# Reading a minibinder interface on a flavin reductase family protein

Target, a flavin reductase family protein from Bacteroidaceae (possibly one domain of it): MTKGNLNNLDKSFVQNLSNNWALVTSGASDNYNMMTVNWGGIGFLWNKPVLFIFIRPERYTFEFIEKYDYFSLSFLKDDFSNVHEVCGMQSGRYINKIKETNLNPIITKNGCMLFEESILSVECKKIYSHQMSQMNYENHEFHSMIKDKGSDHKMYIAEIIDIWVND

Starting binder, a 73-residue minibinder: GKKKKRILGFLLFFVVSDELTNEEFQKLFEEMREFYEKNSDDSEALREFAREQNEKNPKIRVFVLPIEVEEDE

Predicted starting complex, target first:
Amino acid sequence: MTKGNLNNLDKSFVQNLSNNWALVTSGASDNYNMMTVNWGGIGFLWNKPVLFIFIRPERYTFEFIEKYDYFSLSFLKDDFSNVHEVCGMQSGRYINKIKETNLNPIITKNGCMLFEESILSVECKKIYSHQMSQMNYENHEFHSMIKDKGSDHKMYIAEIIDIWVND
Amino acid sequence: GKKKKRILGFLLFFVVSDELTNEEFQKLFEEMREFYEKNSDDSEALREFAREQNEKNPKIRVFVLPIEVEEDE
């Protein structure tokens, strides 16, 4: 992977996240975990370009993202879509996602874990998080749908530190 | 007691349609970045900016979200 810049983020960011999904990866080079995410966006907070994602507290990756300052958001090449069957459907508590996916890790100078199989990876540093709660839902139907599948999500807002690309 | 809310900042975020070109996106992203850097603490300016963008460009939706914390007494 080579270092890119903010111009590598394009109009399709939210659509790619929603339709093609991404991997959120957190941890250290000797102990990291990843999961599939499909909700989020990009914007600006505190004079910084940011992105945001949502993670349920019961996911194994939650323990990592709570502990480490950096995470990556990686959009995989098309021929790796099977990775999301593992990372979206199964828990790293019970299987070794690193072995099951055969992804090749890259570590940045900040200790952020990326994957060589990505077309685009965003190196992120958390700057804010907020546990969503029932009291803040404007529509009871949305909250009921979320609650039927587990706990309310925690929202993570992160500064976009670096962007990494493959051709 | 009452709980007191303190504003920590304002998240400016946006979504775009497939009809927006990548060149249009890059120009828009830079315009929003420049506006935000000058107005990040001004809720009224940010909301007016979002309204203006939403009115003039049907290919984008711009949002302003206050980041709040509750402080107990």

The target offers a largely nonpolar patch of strand residues, including Ile42, Phe44, Leu45, Phe52 and Tyr128. Around it lies a more polar rim, with Asn7, Asp10, Lys11, Gln15 and Asn47. The binder meets this site with its first strand, its first helix and its second strand. The first strand pairs backbone to backbone with target Phe44, the helix lies over Phe44 and the rim, and the second strand reaches Tyr128.

Every structure and effect here is computed, by comparing modelled interfaces, and none is measured. Each variant is judged against the parent, the best design so far, which at first is the starting binder.

## F13Y/Y36H

Characterise the effect of F13Y/Y36H on binding to the target.

Binding is predicted to improve greatly, and the variant becomes the parent. On the binder's first strand, residue 13 packs on target Phe52 both as Phe and as Tyr. On the helix, Tyr36 packs on target Phe44, Leu45 and Asn47 and hydrogen-bonds to the backbone of Trp46. His36 packs on Phe44, Leu45 and Trp46, and bonds to the backbone of Phe44 instead. Both new side chains combine an aromatic ring with a polar group, which may suit a greasy site with polar edges, but the two effects can't be separated.

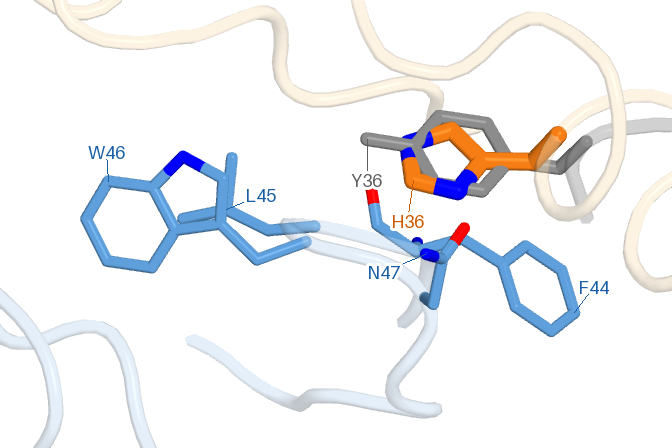
Y36H in close-up, with the old side chain gray, the new one orange, and the target's Phe44, Leu45, Trp46 and Asn47 blue. Only one of the repeated predictions is pictured each time, with dashes for its possible hydrogen bonds; some don't hold up in repeat predictions, and the text doesn't count them.

## L12F/Y13M

Any binding penalty from L12F/Y13M?

Yes, a large one is predicted, so the parent stays. These neighbours sit on the first strand, where Leu12 shares backbone hydrogen bonds with target Phe44 and Tyr13 packs on Phe52. With Phe12 and Met13, the model finds no dependable placement for the binder. Methionine gives up the aromatic ring facing Phe52, a possible cause, though L12F may contribute as much.

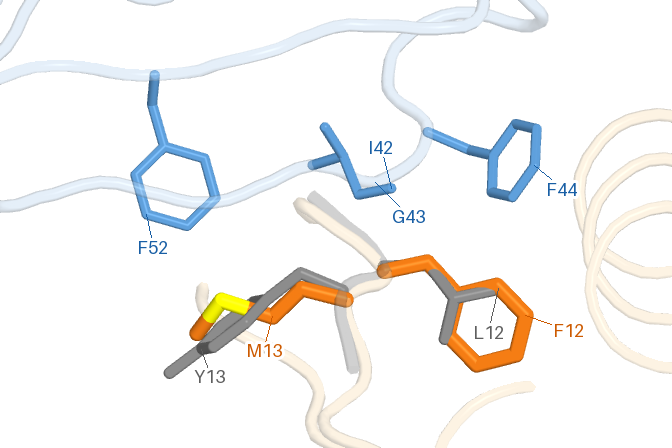
L12F and Y13M, shown with target residues Ile42, Gly43, Phe44 and Phe52.

## K5T/Y13L

What happens to binding of the target when the binder carries K5T/Y13L?

Binding probably deteriorates, and by a wide margin; the parent is kept. Lys5, early in the first strand, only grazes target Asn136, while Tyr13 packs on Phe52. The variant's predicted pose can't be trusted, so no new contacts can be read from it. Leucine is nonpolar but has no ring, which again may be what Phe52 misses, though K5T is not ruled out.

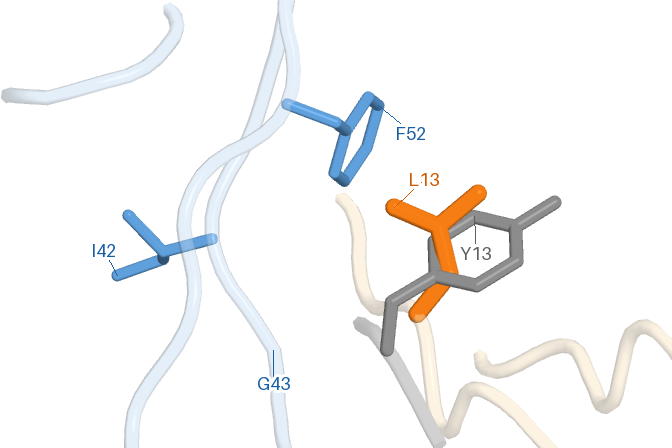
Y13L, shown with target residues Ile42, Gly43 and Phe52.

## E37K

I wonder if you could help me understand the effect of E37K on how well the binder recognises the target.

Recognition is predicted to improve, and E37K joins the parent. Residue 37 is on the helix, at the margin of the site. As Glu or as Lys, it makes only slight contact with target Asn47. The edit turns a negative charge into a positive one, but the contacts don't explain the gain.

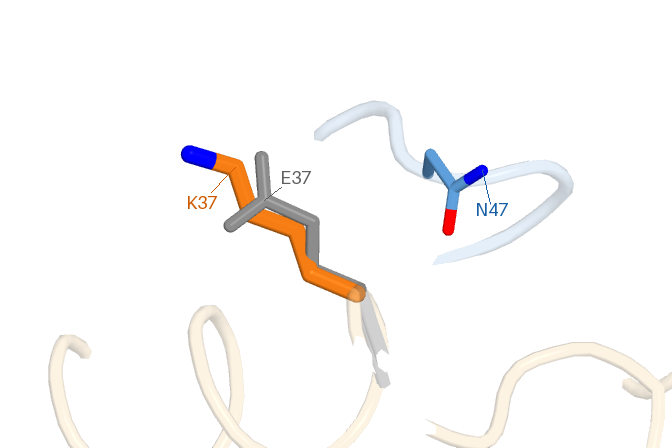
E37K beside the target's Asn47.

## L12H

Characterise the effect of L12H on binding to the target.

Binding suffers badly in the prediction, and the parent is unchanged. Leu12 packs on target Phe44 as well as pairing with its backbone. With His12, no reliable pose emerges. This edit stands alone, so the loss belongs to it: a polar ring is probably a poor substitute for a nonpolar side chain against Phe44.

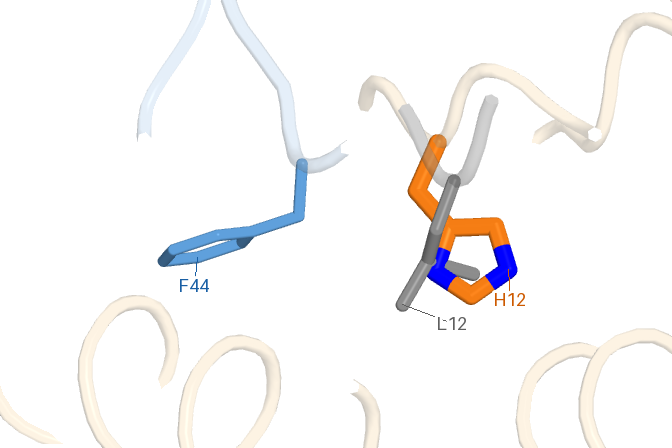
L12H, shown with the target's Phe44.

## L11F/R33K/I67P/V69L

Any binding penalty from L11F/R33K/I67P/V69L?

Yes, a severe one is expected, and the parent carries on without these edits. In the parent, Leu11 on the first strand packs on target Phe52, and Arg33 on the helix packs on Phe44. On the second strand, Ile67 packs on Leu45 and Tyr128, with Val69 lightly touching Tyr128. The variant has no credible pose. Proline is generally a poor fit within a strand, so I67P is a plausible contributor, but four edits came together and none can be singled out.

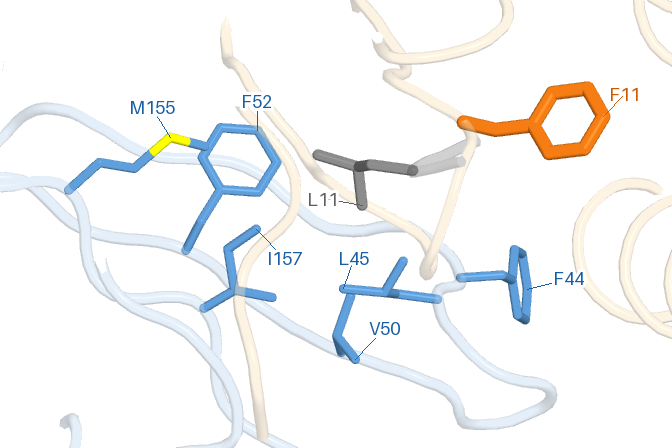
L11F laid onto the earlier design's pose, with target residues Phe44, Leu45, Val50, Phe52, Met155 and Ile157.

## L8M

What happens to binding of the target when the binder carries L8M?

Binding probably deteriorates sharply, and the parent stays. Leu8, on the first strand, uses its backbone to hydrogen-bond to target Trp46. With Met8 the predicted placement becomes unreliable. Both side chains are nonpolar and the noted bond doesn't involve either, so the contacts offer no clear reason.

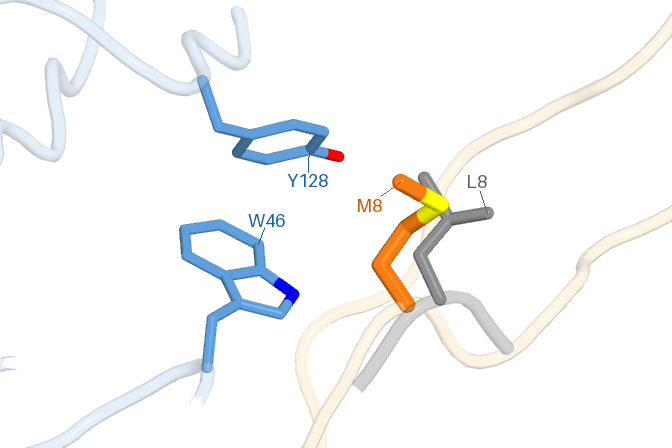
L8M, shown with the target's Trp46 and Tyr128.

## F10W/M32Y/R33Q/E68R

I wonder if you could help me understand the effect of F10W/M32Y/R33Q/E68R on how well the binder recognises the target.

Recognition suffers heavily, by prediction, and none of the four is kept. Yet most contacts survive. Residue 10 on the first strand still grazes target Phe44 and Leu45, residues 32 and 33 on the helix still pack on Phe44, and residue 68 on the second strand keeps its backbone bond to Tyr128. Phe14 even gains packing on Phe44. Elsewhere, binder Gln26 loses its bond to the backbone of Leu9, and Ser40 loses its bond to Asn47. Those losses may matter, but they hardly account for so large a drop.

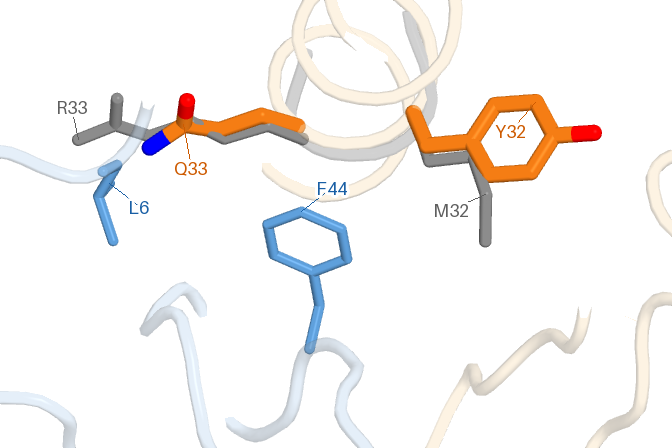
M32Y and R33Q, shown with target residues Leu6 and Phe44.

## G9S/F10M/Y13E/F25K

Characterise the effect of G9S/F10M/Y13E/F25K on binding to the target.

Binding is predicted to suffer greatly, leaving the parent in place. On the first strand, Gly9 and Phe10 make light contact around target Leu45, and Tyr13 packs on Phe52. On the helix, Phe25 packs on Asp10, Lys11 and Ile42. The variant loses any well-defined pose. Two aromatic rings give way to charged side chains, which probably sit badly against nonpolar surface, though the edits can't be told apart.

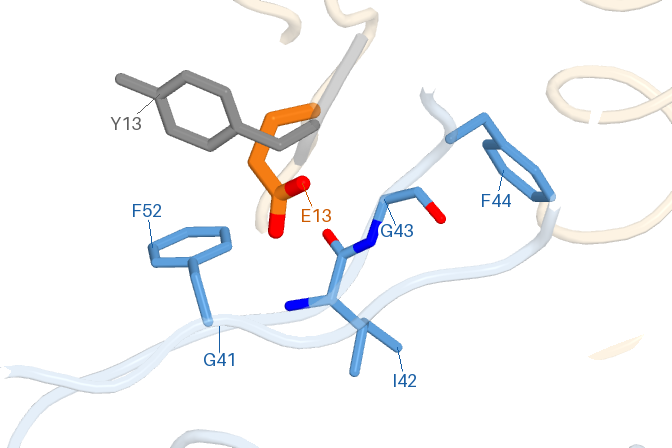
Y13E laid onto the earlier design's pose, with target residues Gly41, Ile42, Gly43, Phe44 and Phe52.

## D18T

Any binding penalty from D18T?

None is predicted, and no bonus either, so the parent remains as it was. Residue 18 lies in the loop after the first strand. Its backbone bonds to target Lys11 before and after. Asp18 also hydrogen-bonds to Gln15, whereas Thr18 packs on it. Contact with Gln15 persists in another form, which may be why little changes.

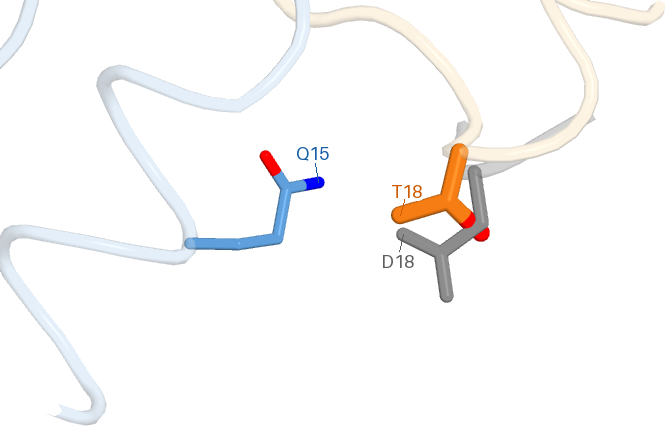
D18T, shown with the target's Gln15.

## L8M/Q26F

What happens to binding of the target when the binder carries L8M/Q26F?

Binding probably deteriorates by a large margin, and the parent holds. Gln26, on the helix, packs on target Asn7 and hydrogen-bonds to the backbones of Asn7 and Leu9. Phenylalanine's side chain can't make such bonds, and the variant settles into no convincing pose. But L8M alone is already predicted to be very costly, so the share due to Q26F is unknown.

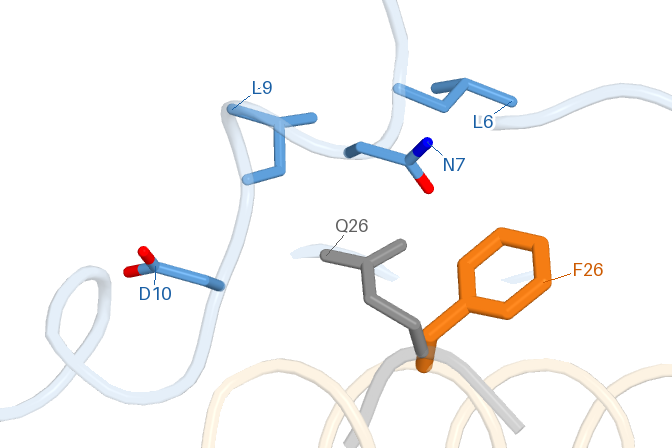
Q26F, shown with target residues Leu6, Asn7, Leu9 and Asp10.

## L12S

I wonder if you could help me understand the effect of L12S on how well the binder recognises the target.

Recognition is much worse in the prediction, and Leu12 is retained. It packs on target Phe44 and pairs with its backbone; with Ser12, the modelled complex loses its definition. Serine is small and polar, so it likely offers Phe44 too little nonpolar surface, in line with L12H.

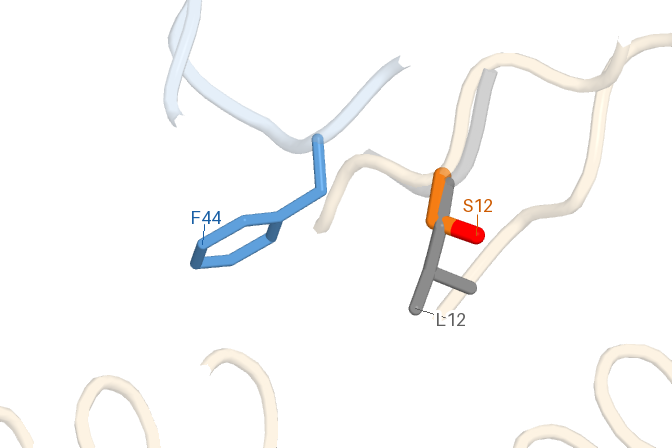
L12S, shown with the target's Phe44.

## G9L

Characterise the effect of G9L on binding to the target.

Binding suffers severely, according to the model, and the parent keeps Gly9. This first-strand glycine lies close to target Leu45 and Trp46 with only light contact. Leu9 leaves the binder without a dependable placement. Glycine has no side chain, so the likely trouble is added bulk where there is little room.

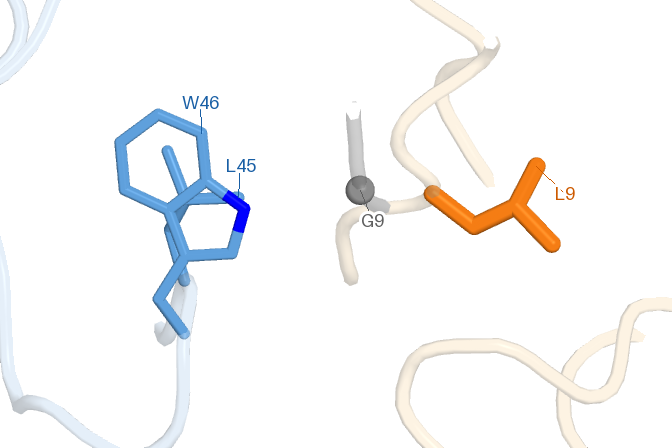
G9L laid onto the earlier design's pose, with the target's Leu45 and Trp46.

## V16W/H36F

Any binding penalty from V16W/H36F?

Yes, a large penalty is predicted, and the parent stands. Val16, near the end of the first strand, packs on target Lys11. His36 packs on Phe44, Leu45 and Trp46 and bonds to the backbone of Phe44. No trustworthy pose remains. Phe36 keeps a ring but can't hydrogen-bond through it as His36 does, and Trp16 is far bulkier than valine; either could be to blame.

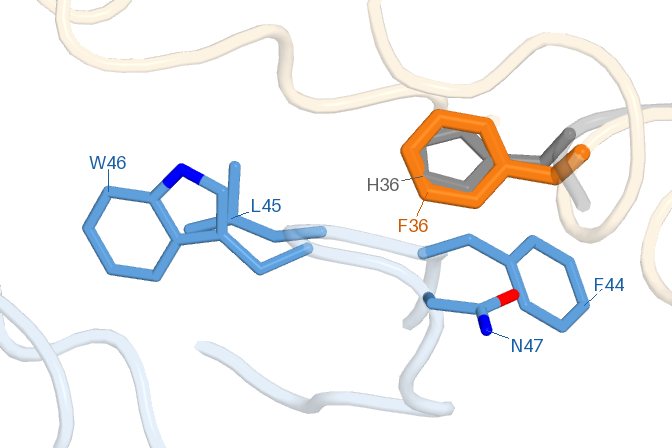
H36F, shown with target residues Phe44, Leu45, Trp46 and Asn47.

## L8M/F14V/L20V/Q26F

What happens to binding of the target when the binder carries L8M/F14V/L20V/Q26F?

Binding probably improves, and all four edits enter the parent. Residues 8 and 20, on the first strand and in the loop after it, keep their backbone bonds to target Trp46 and Lys11. Val14 touches Ile42 only lightly, where Phe14 packed on it, and Phe25 also loses Ile42. Phe26 gives up Gln26's hydrogen bonds but packs on Asn7 and Asp10. Phe29 gains Gly43, and Ile67 gains Trp46. L8M and L8M/Q26F are both predicted to do badly without F14V and L20V, so the benefit seems to depend on the combination.

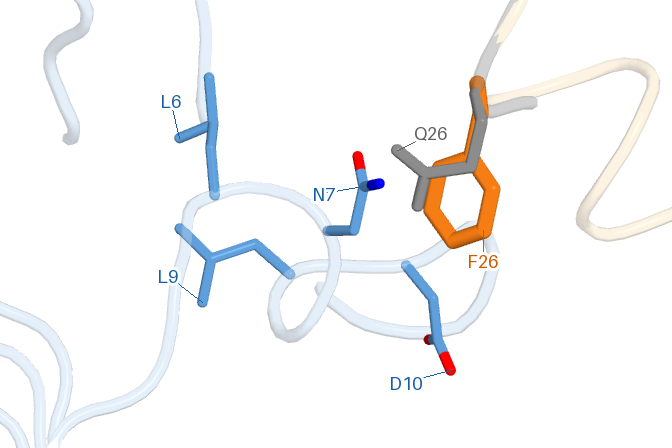
Q26F, shown with target residues Leu6, Asn7, Leu9 and Asp10.

## N22S

I wonder if you could help me understand the effect of N22S on how well the binder recognises the target.

Recognition is predicted to drop a long way, so Asn22 stays. At the start of the helix, Asn22 packs on target Asp10 and Lys11 and hydrogen-bonds to the backbone of Lys11. Ser22 keeps only a hydrogen bond to Asp10. Serine is shorter, which may explain the lost reach to Lys11.

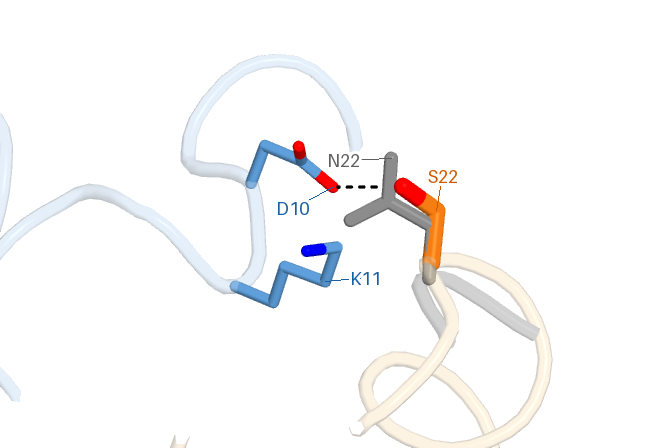
N22S, shown with the target's Asp10 and Lys11.

## The resulting design

The best design overall is the last parent, carrying L8M, F13Y, F14V, L20V, Q26F, Y36H and E37K, and it is predicted to bind far better than the starting binder.

Final binder: GKKKKRIMGFLLYVVVSDEVTNEEFFKLFEEMREFHKKNSDDSEALREFAREQNEKNPKIRVFVLPIEVEEDE

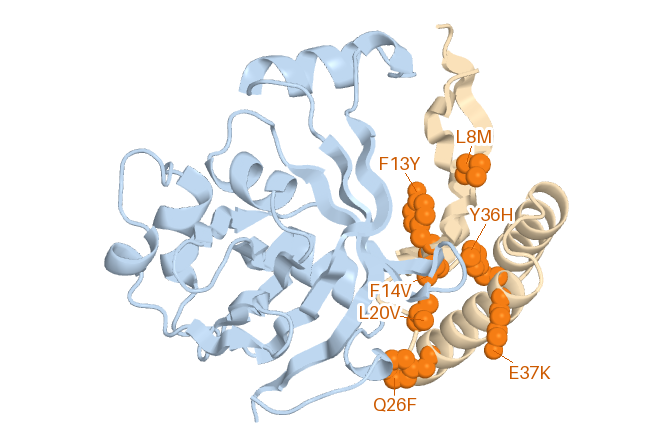
The whole final complex, with the target pale blue, the binder pale orange, and the side chains that differ from the start as orange spheres.

## What this target wants from a binder

The predictions favor a nonpolar first strand that pairs with target Phe44. Leucine at 12 is the clearest need: His and Ser each fail alone, and Phe fails alongside another edit. Position 13, facing Phe52, favors an aromatic ring. Phe and Tyr both give confident poses, while Met, Leu and Glu all appear in failing variants, though never alone. Position 9 should stay glycine, since Leu there is costly by itself.

On the helix, Asn22 is worth keeping for its grip on Lys11. Position 36 seems to want a ring that can also hydrogen-bond, though its evidence comes only from paired edits. Phe25, Phe29 and Met32 supply nonpolar contact, and Lys is favored over Glu at 37 for reasons the contacts don't show. On the second strand, Ile67 and Val69 lie against Tyr128, and proline at 67 looks risky.

Position 18 tolerates Asp or Thr, as its backbone bond to Lys11 survives either way. Positions 8 and 26 carry a caution: Met8 is predicted to hurt alone but is accepted, with Phe26, once F14V and L20V are present. An edit is best judged in the design that will carry it.